Engineer: The target is the endolytic transglycosylase MltG from an unclassified Clostridium: DMMIKNFETVLKDVENKKNRTLNTSDIDRVITMASIVEKEAEKDEERGKVAAVFYNRLNKGMKLQSCATVLYTLGVHKDKLYDKDLAAPGPYNTYIVKALPAGPICSPGRKSIEAAIDPPTTKDIYFVSKNDGTHFFTDSYTEFEKVKKQYQGQ

The starting design is a 76-residue minibinder: DEEEIERIRDEYLRRMEEFFREGSAELEAEGLEEKKKEFKELFELRFERLRSIHIPEQFEHIFFNLAFLFIILARR

Co-folded model of the target and the binder:
Amino acid sequence: DMMIKNFETVLKDVENKKNRTLNTSDIDRVITMASIVEKEAEKDEERGKVAAVFYNRLNKGMKLQSCATVLYTLGVHKDKLYDKDLAAPGPYNTYIVKALPAGPICSPGRKSIEAAIDPPTTKDIYFVSKNDGTHFFTDSYTEFEKVKKQYQGQ
Amino acid sequence: DEEEIERIRDEYLRRMEEFFREGSAELEAEGLEEKKKEFKELFELRFERLRSIHIPEQFEHIFFNLAFLFIILARR
Repeated sequence: DMMIKNFETVLKDVENKKNRTLNTSDIDRVITMASIVEKEAEKDEERGKVAAVFYNRLNKGMKLQSCATVLYTLGVHKDKLYDKDLAAPGPYNTYIVKALPAGPICSPGRKSIEAAIDPPTTKDIYFVSKNDGTHFFTDSYTEFEKVKKQYQGQ
Repeated sequence: DEEEIERIRDEYLRRMEEFFREGSAELEAEGLEEKKKEFKELFELRFERLRSIHIPEQFEHIFFNLAFLFIILARR
């Protein structure tokens, strides 16, 4: 179908550029990452940076801590998640598992797949919503906390 | 209710096993032993994960994820 065809097209382009063939396990991880990017990024322009943050976290042994994976674990749509929600058990909850979730949490679009396959190189490991559909990205915890307070009313 | 969720889970587990057997037979018939081993690993992980979740919509998502990966694996 169209989703498989689009994925194969993007995958072949990346494989040709890298002179490598991704194995099925890598493809599984890319689709799973793309599904998180799909839910976390609102603007196409930021999908690459969001993907890069999550990959950087994995490389550093950090939990992804994606609220979208908590909502998926709970099976509900909530405005606000509390500590009890974040502790919900399950193989999809990235506040619990130190890895990608057990599988995709949605059907990712083309732009999210592209971002997951070929993310930009950054050192960023944090992002915080600016409440206008965009995010602030940084590798500094101090800067992250300062901007988070600025935009989320601490 | 919990009893209904278990019934639905068992149905998807059975469908997943059937899909695995059919896909494995197809790969074996084409002499694609390495792909057959990869498919088995994909299947076993999803089978185990399906037993640990409790939201019926996710049963379907895990099944379709396996089917999607099989199609990609078989076409490569």

Where does it sit?

Analyst: Its second and third helices lie across target helix residues I4, I27 and I31, with acidic E8, E15 and D28 nearby, and reach target Y72 and the loops bearing P91, A102 and P104. Every structure and outcome here is predicted, not measured.

Engineer: What does the binder substitution I62M do?

Analyst: It is predicted to boost binding and becomes the running best. In helix 3, isoleucine only grazes target Y92, whereas methionine rests against the ring, probably thanks to its longer reach.

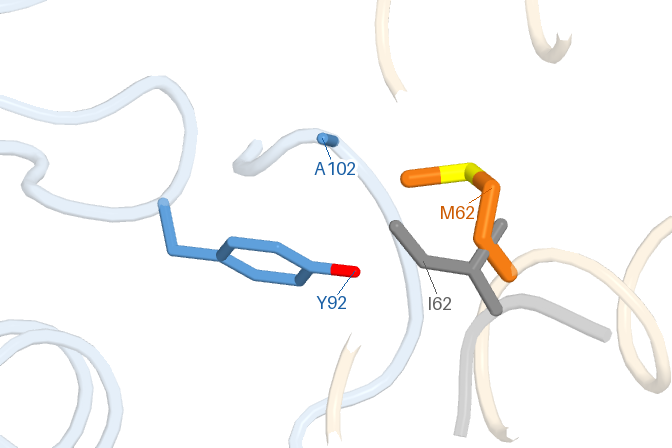
I62M near target Y92 and A102, with the old side chain gray, the new one orange and target residues blue. In every panel, a dashed line is a polar contact in that particular model; a bond that most other predictions lack is treated as absent in the text.

Engineer: And I5K/R46K?

Analyst: The pair outperforms the running best in silico and is kept. Position 5, in helix 1, has no lasting target contact either way. In helix 2, lysine preserves arginine's salt bridge to target D28, while binder E38 gains contact with target T24, including a backbone hydrogen bond. Neither substitution can be credited alone.

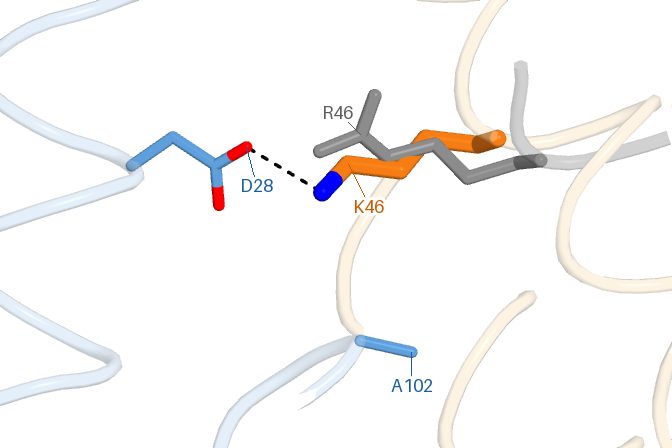
R46K beside target D28 and A102.

Engineer: What about N65S/R76K?

Analyst: A much weaker binder is expected, so both are dropped. Serine in helix 3 loses asparagine's contact with target P104. At the binder's tail, lysine keeps the hydrogen bond to target L22's backbone but loses arginine's E15 salt bridge and I27 packing. Binder F68 also leaves target I31. Either substitution could be responsible.

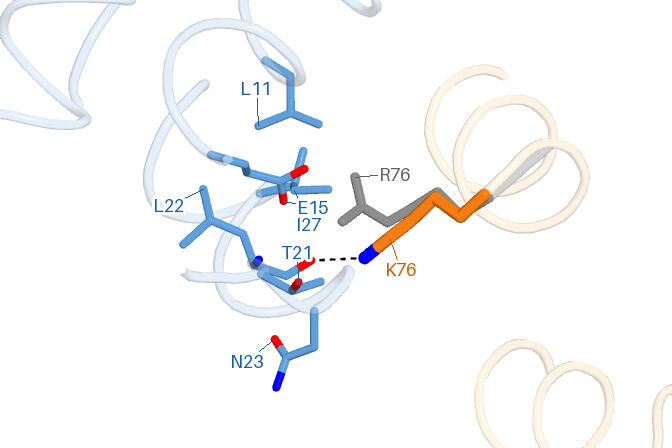
R76K among target E15, L22 and I27.

Engineer: How does I55R fare?

Analyst: It underperforms badly in silico and is discarded. This loop position goes from brushing target T73 to hydrogen bonding with Y72's backbone. Helix 2 both gains and loses contacts, with binder E38 and L42 giving up interactions with target T24, so the rearrangement may cost more than the new bond earns.

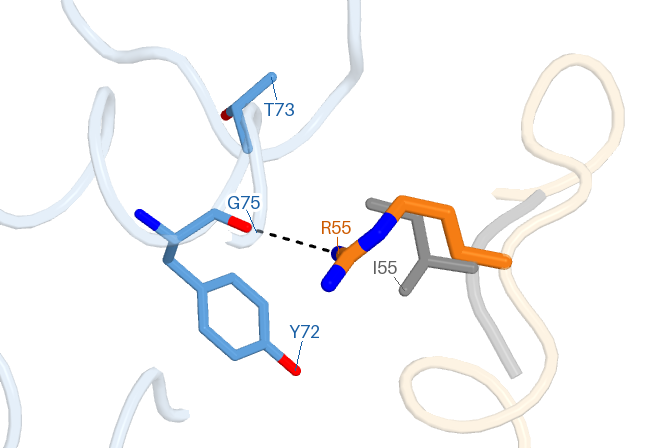
I55R near target Y72, T73 and G75.

Engineer: What comes of Q58H/N65Y?

Analyst: This step is predicted to boost binding, and both helix 3 substitutions carry forward. Histidine retains glutamine's contacts with target Y72 and Y92 and adds T73. Tyrosine still meets target P104, but also lies against I31 and D28, hydrogen bonding to the latter's side chain and backbone. A ring with a polar tip plausibly suits that mixed surface, though the gain belongs to the pair.

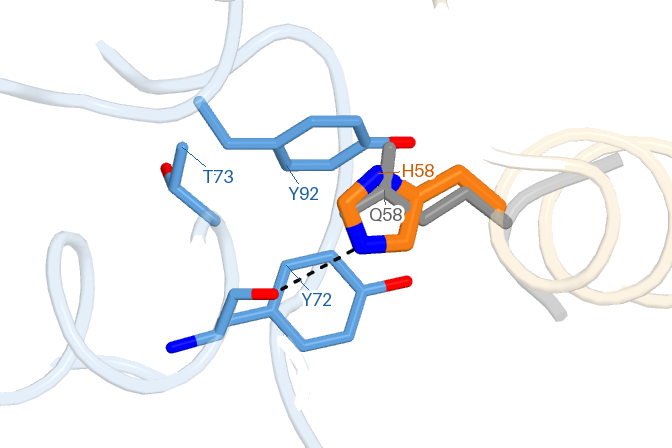
Q58H with target Y72, T73 and Y92.

Engineer: And I72V/R76I?

Analyst: Predicted binding diminishes sharply, and the running best stands. In helix 3, the shorter valine loses target F7 and merely skims I27. Isoleucine at 76 gives up the bonds to target E15 and L22. Both losses may matter.

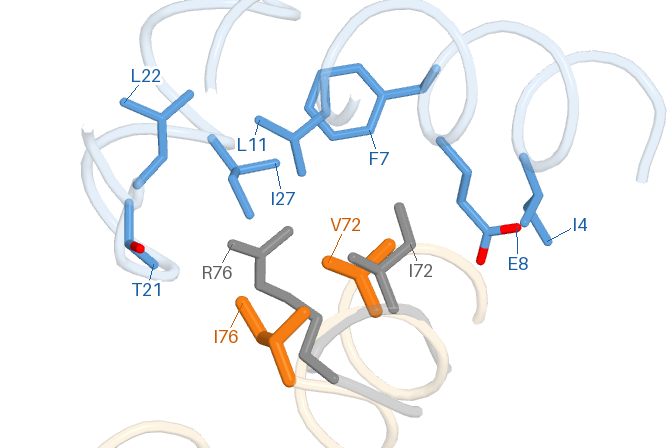
I72V/R76I near target F7, L22 and I27.

Engineer: What about R76H alone?

Analyst: It underperforms in silico and is set aside. Histidine hydrogen bonds to target E15, but lacks the salt bridge, the L22 bond and the I27 contact. Arginine's length and charge seem to serve all of these at once.

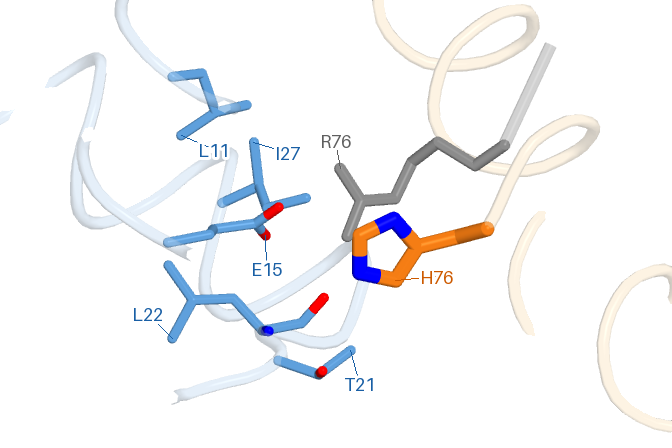
R76H with target E15, L22 and I27.

Engineer: What happens with K46E?

Analyst: It is expected to be a far weaker binder and is rejected. Lysine pairs with target D28 and bonds to A102's backbone. The variant cannot be placed reliably, so its contacts are unknown, but repulsion between glutamate and D28 is a likely cause.

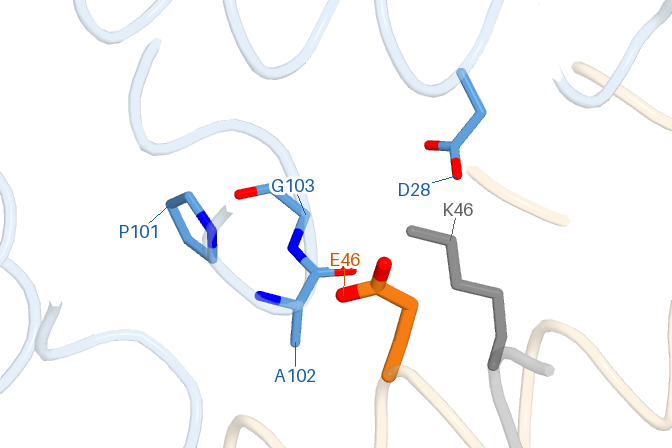
K46E laid onto the earlier design's pose, near target D28 and A102.

Engineer: And L73D?

Analyst: It underperforms heavily in silico, so leucine stays. This helix 3 position trades a faint touch on target T24 for a hydrogen bond, but binder E38 loses its bond to T24's backbone and binder R76 leaves target I27. The added charge may unsettle those neighbors.

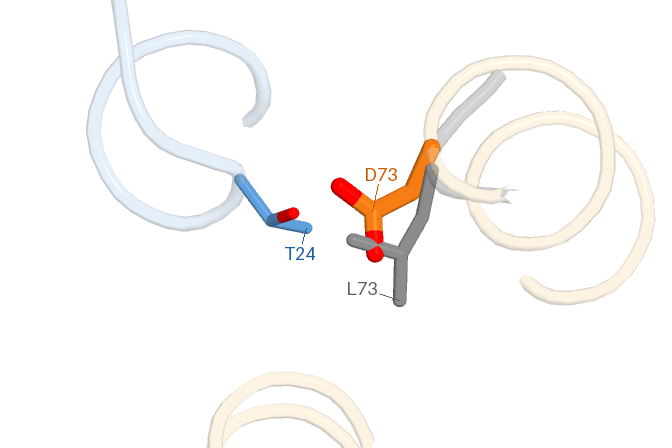
L73D beside target T24.

Engineer: How about S52F?

Analyst: Predicted binding is about level, and serine remains. Serine in helix 2 hardly reaches target G90 and P91, while phenylalanine leans on P91. The added contact brings no evident benefit.

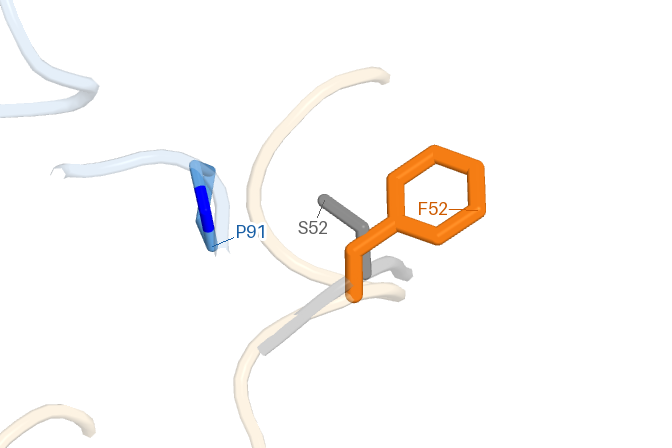
S52F beside target P91.

Engineer: What does E38N do?

Analyst: It is predicted to diminish binding and is not kept. From helix 2, glutamate hydrogen bonds to target T24's backbone and side chain. Asparagine holds no stable contact, perhaps because it is too short.

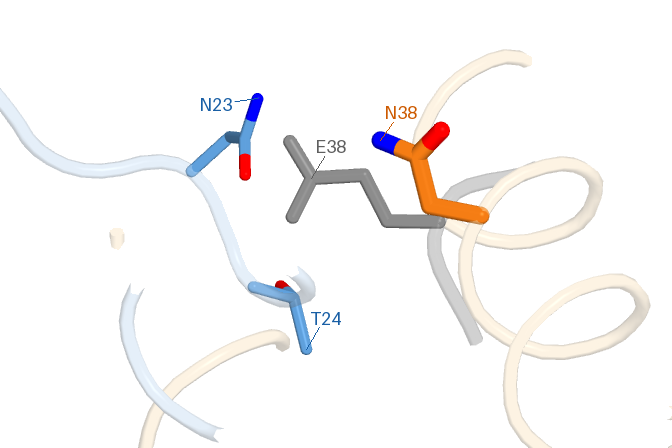
E38N near target N23 and T24.

Engineer: And Y65F?

Analyst: The expectation is a much weaker binder, so tyrosine stays. Phenylalanine still meets target I31 and P104 but loses all contact with D28, and binder E38, L42 and H58 shed contacts too. Since only the hydroxyl is removed, its hydrogen bonding to D28 appears central.

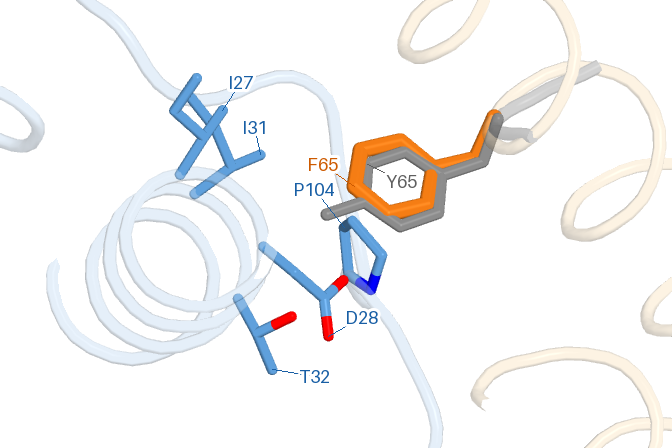
Y65F among target D28, I31 and P104.

Engineer: What follows from H61N?

Analyst: It roughly matches the running best in silico and is not adopted. Asparagine in helix 3 keeps the hydrogen bond to target Y72 without histidine's packing, suggesting that the ring is dispensable.

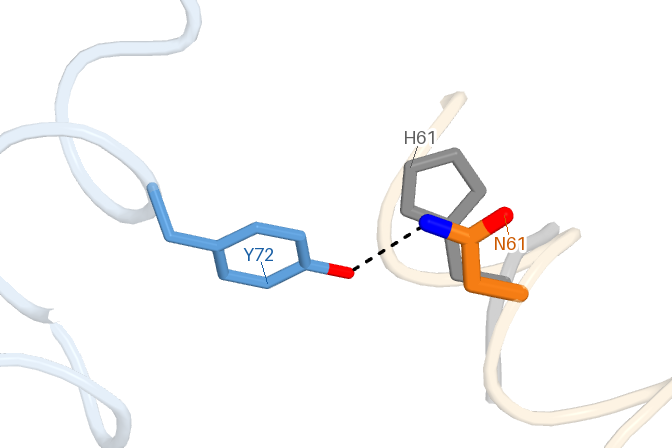
H61N beside target Y72.

Engineer: How does L69M fare?

Analyst: Expected binding is essentially unchanged, and leucine is retained. Both side chains reach from helix 3 to target D28. Methionine also touches I27, to no apparent advantage.

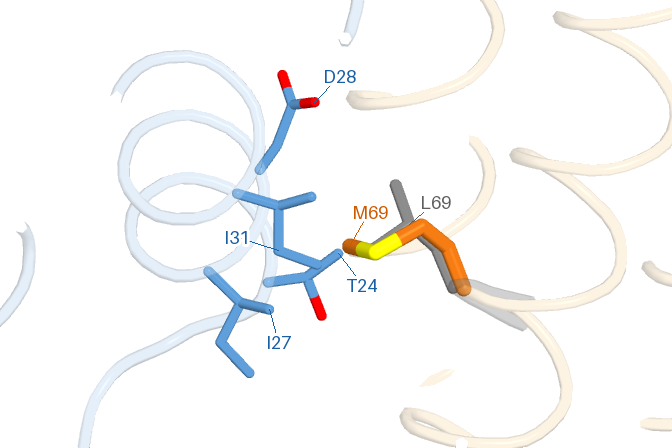
L69M near target I27 and D28.

Engineer: And I53S?

Analyst: It is expected to be a stronger binder and becomes the running best. In the loop, serine keeps target P91 but gives up isoleucine's contact with Y92. Elsewhere, binder R75 gains a salt bridge to target D1, while binder E38 loses its bond to target T24's backbone. The local contacts do not explain the improvement.

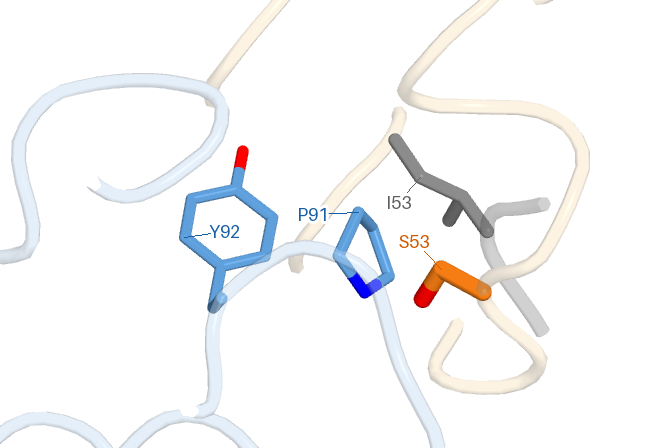
I53S with target P91 and Y92.

Engineer: What about F68M?

Analyst: It underperforms in silico and is dropped. Phenylalanine in helix 3 spans target I4, F7 and I31, whereas methionine reaches only I4. Other contacts shift both ways, but the broad ring probably covers this hydrophobic patch better.

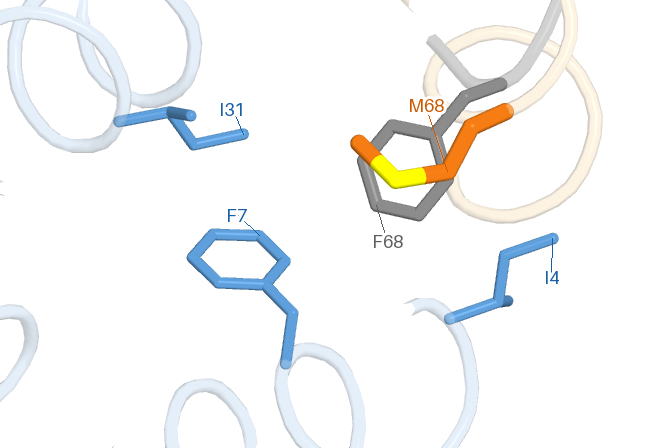
F68M against target I4, F7 and I31.

Engineer: Which design is best overall?

Analyst: The one carrying I5K/R46K/I53S/Q58H/I62M/N65Y, which far outperforms the start in silico and has a confidently predicted interface: DEEEKERIRDEYLRRMEEFFREGSAELEAEGLEEKKKEFKELFELKFERLRSSHIPEHFEHMFFYLAFLFIILARR

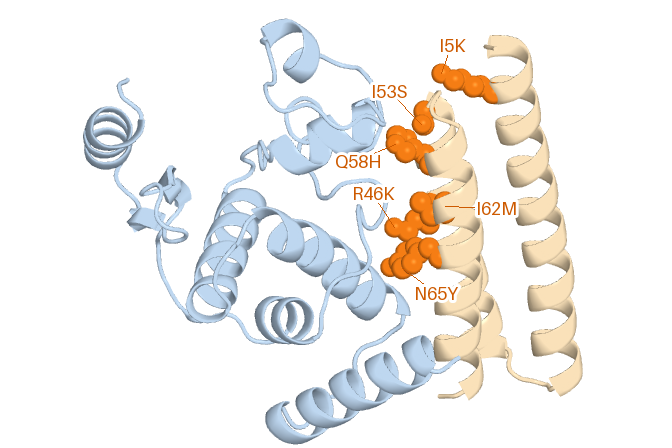
The final complex, with the target pale blue, the binder pale orange and side chains that differ from the start as orange spheres.

Engineer: What does this target want from a binder?

Analyst: The predictions favor surrounding target D28 with a positive side chain at binder position 46 and a tyrosine at 65. They favor arginine at 76 for target E15, L22 and I27, glutamate at 38 for target T24, and phenylalanine at 68 over target I4, F7 and I31. Near the target's loops, they prefer methionine at 62 and serine at 53 to isoleucine. Binder H58 engages target Y72, binder I72 meets target F7, and binder R75 pairs with target D1 and E8, though no step isolates their contributions. Binder positions 52, 61 and 69 tolerate the alternatives tried.

The predictions argue against acidic residues at binder positions 46 and 73, arginine at 55, shorter side chains at 38 and 76, and losing the hydroxyl at 65 or the ring at 68.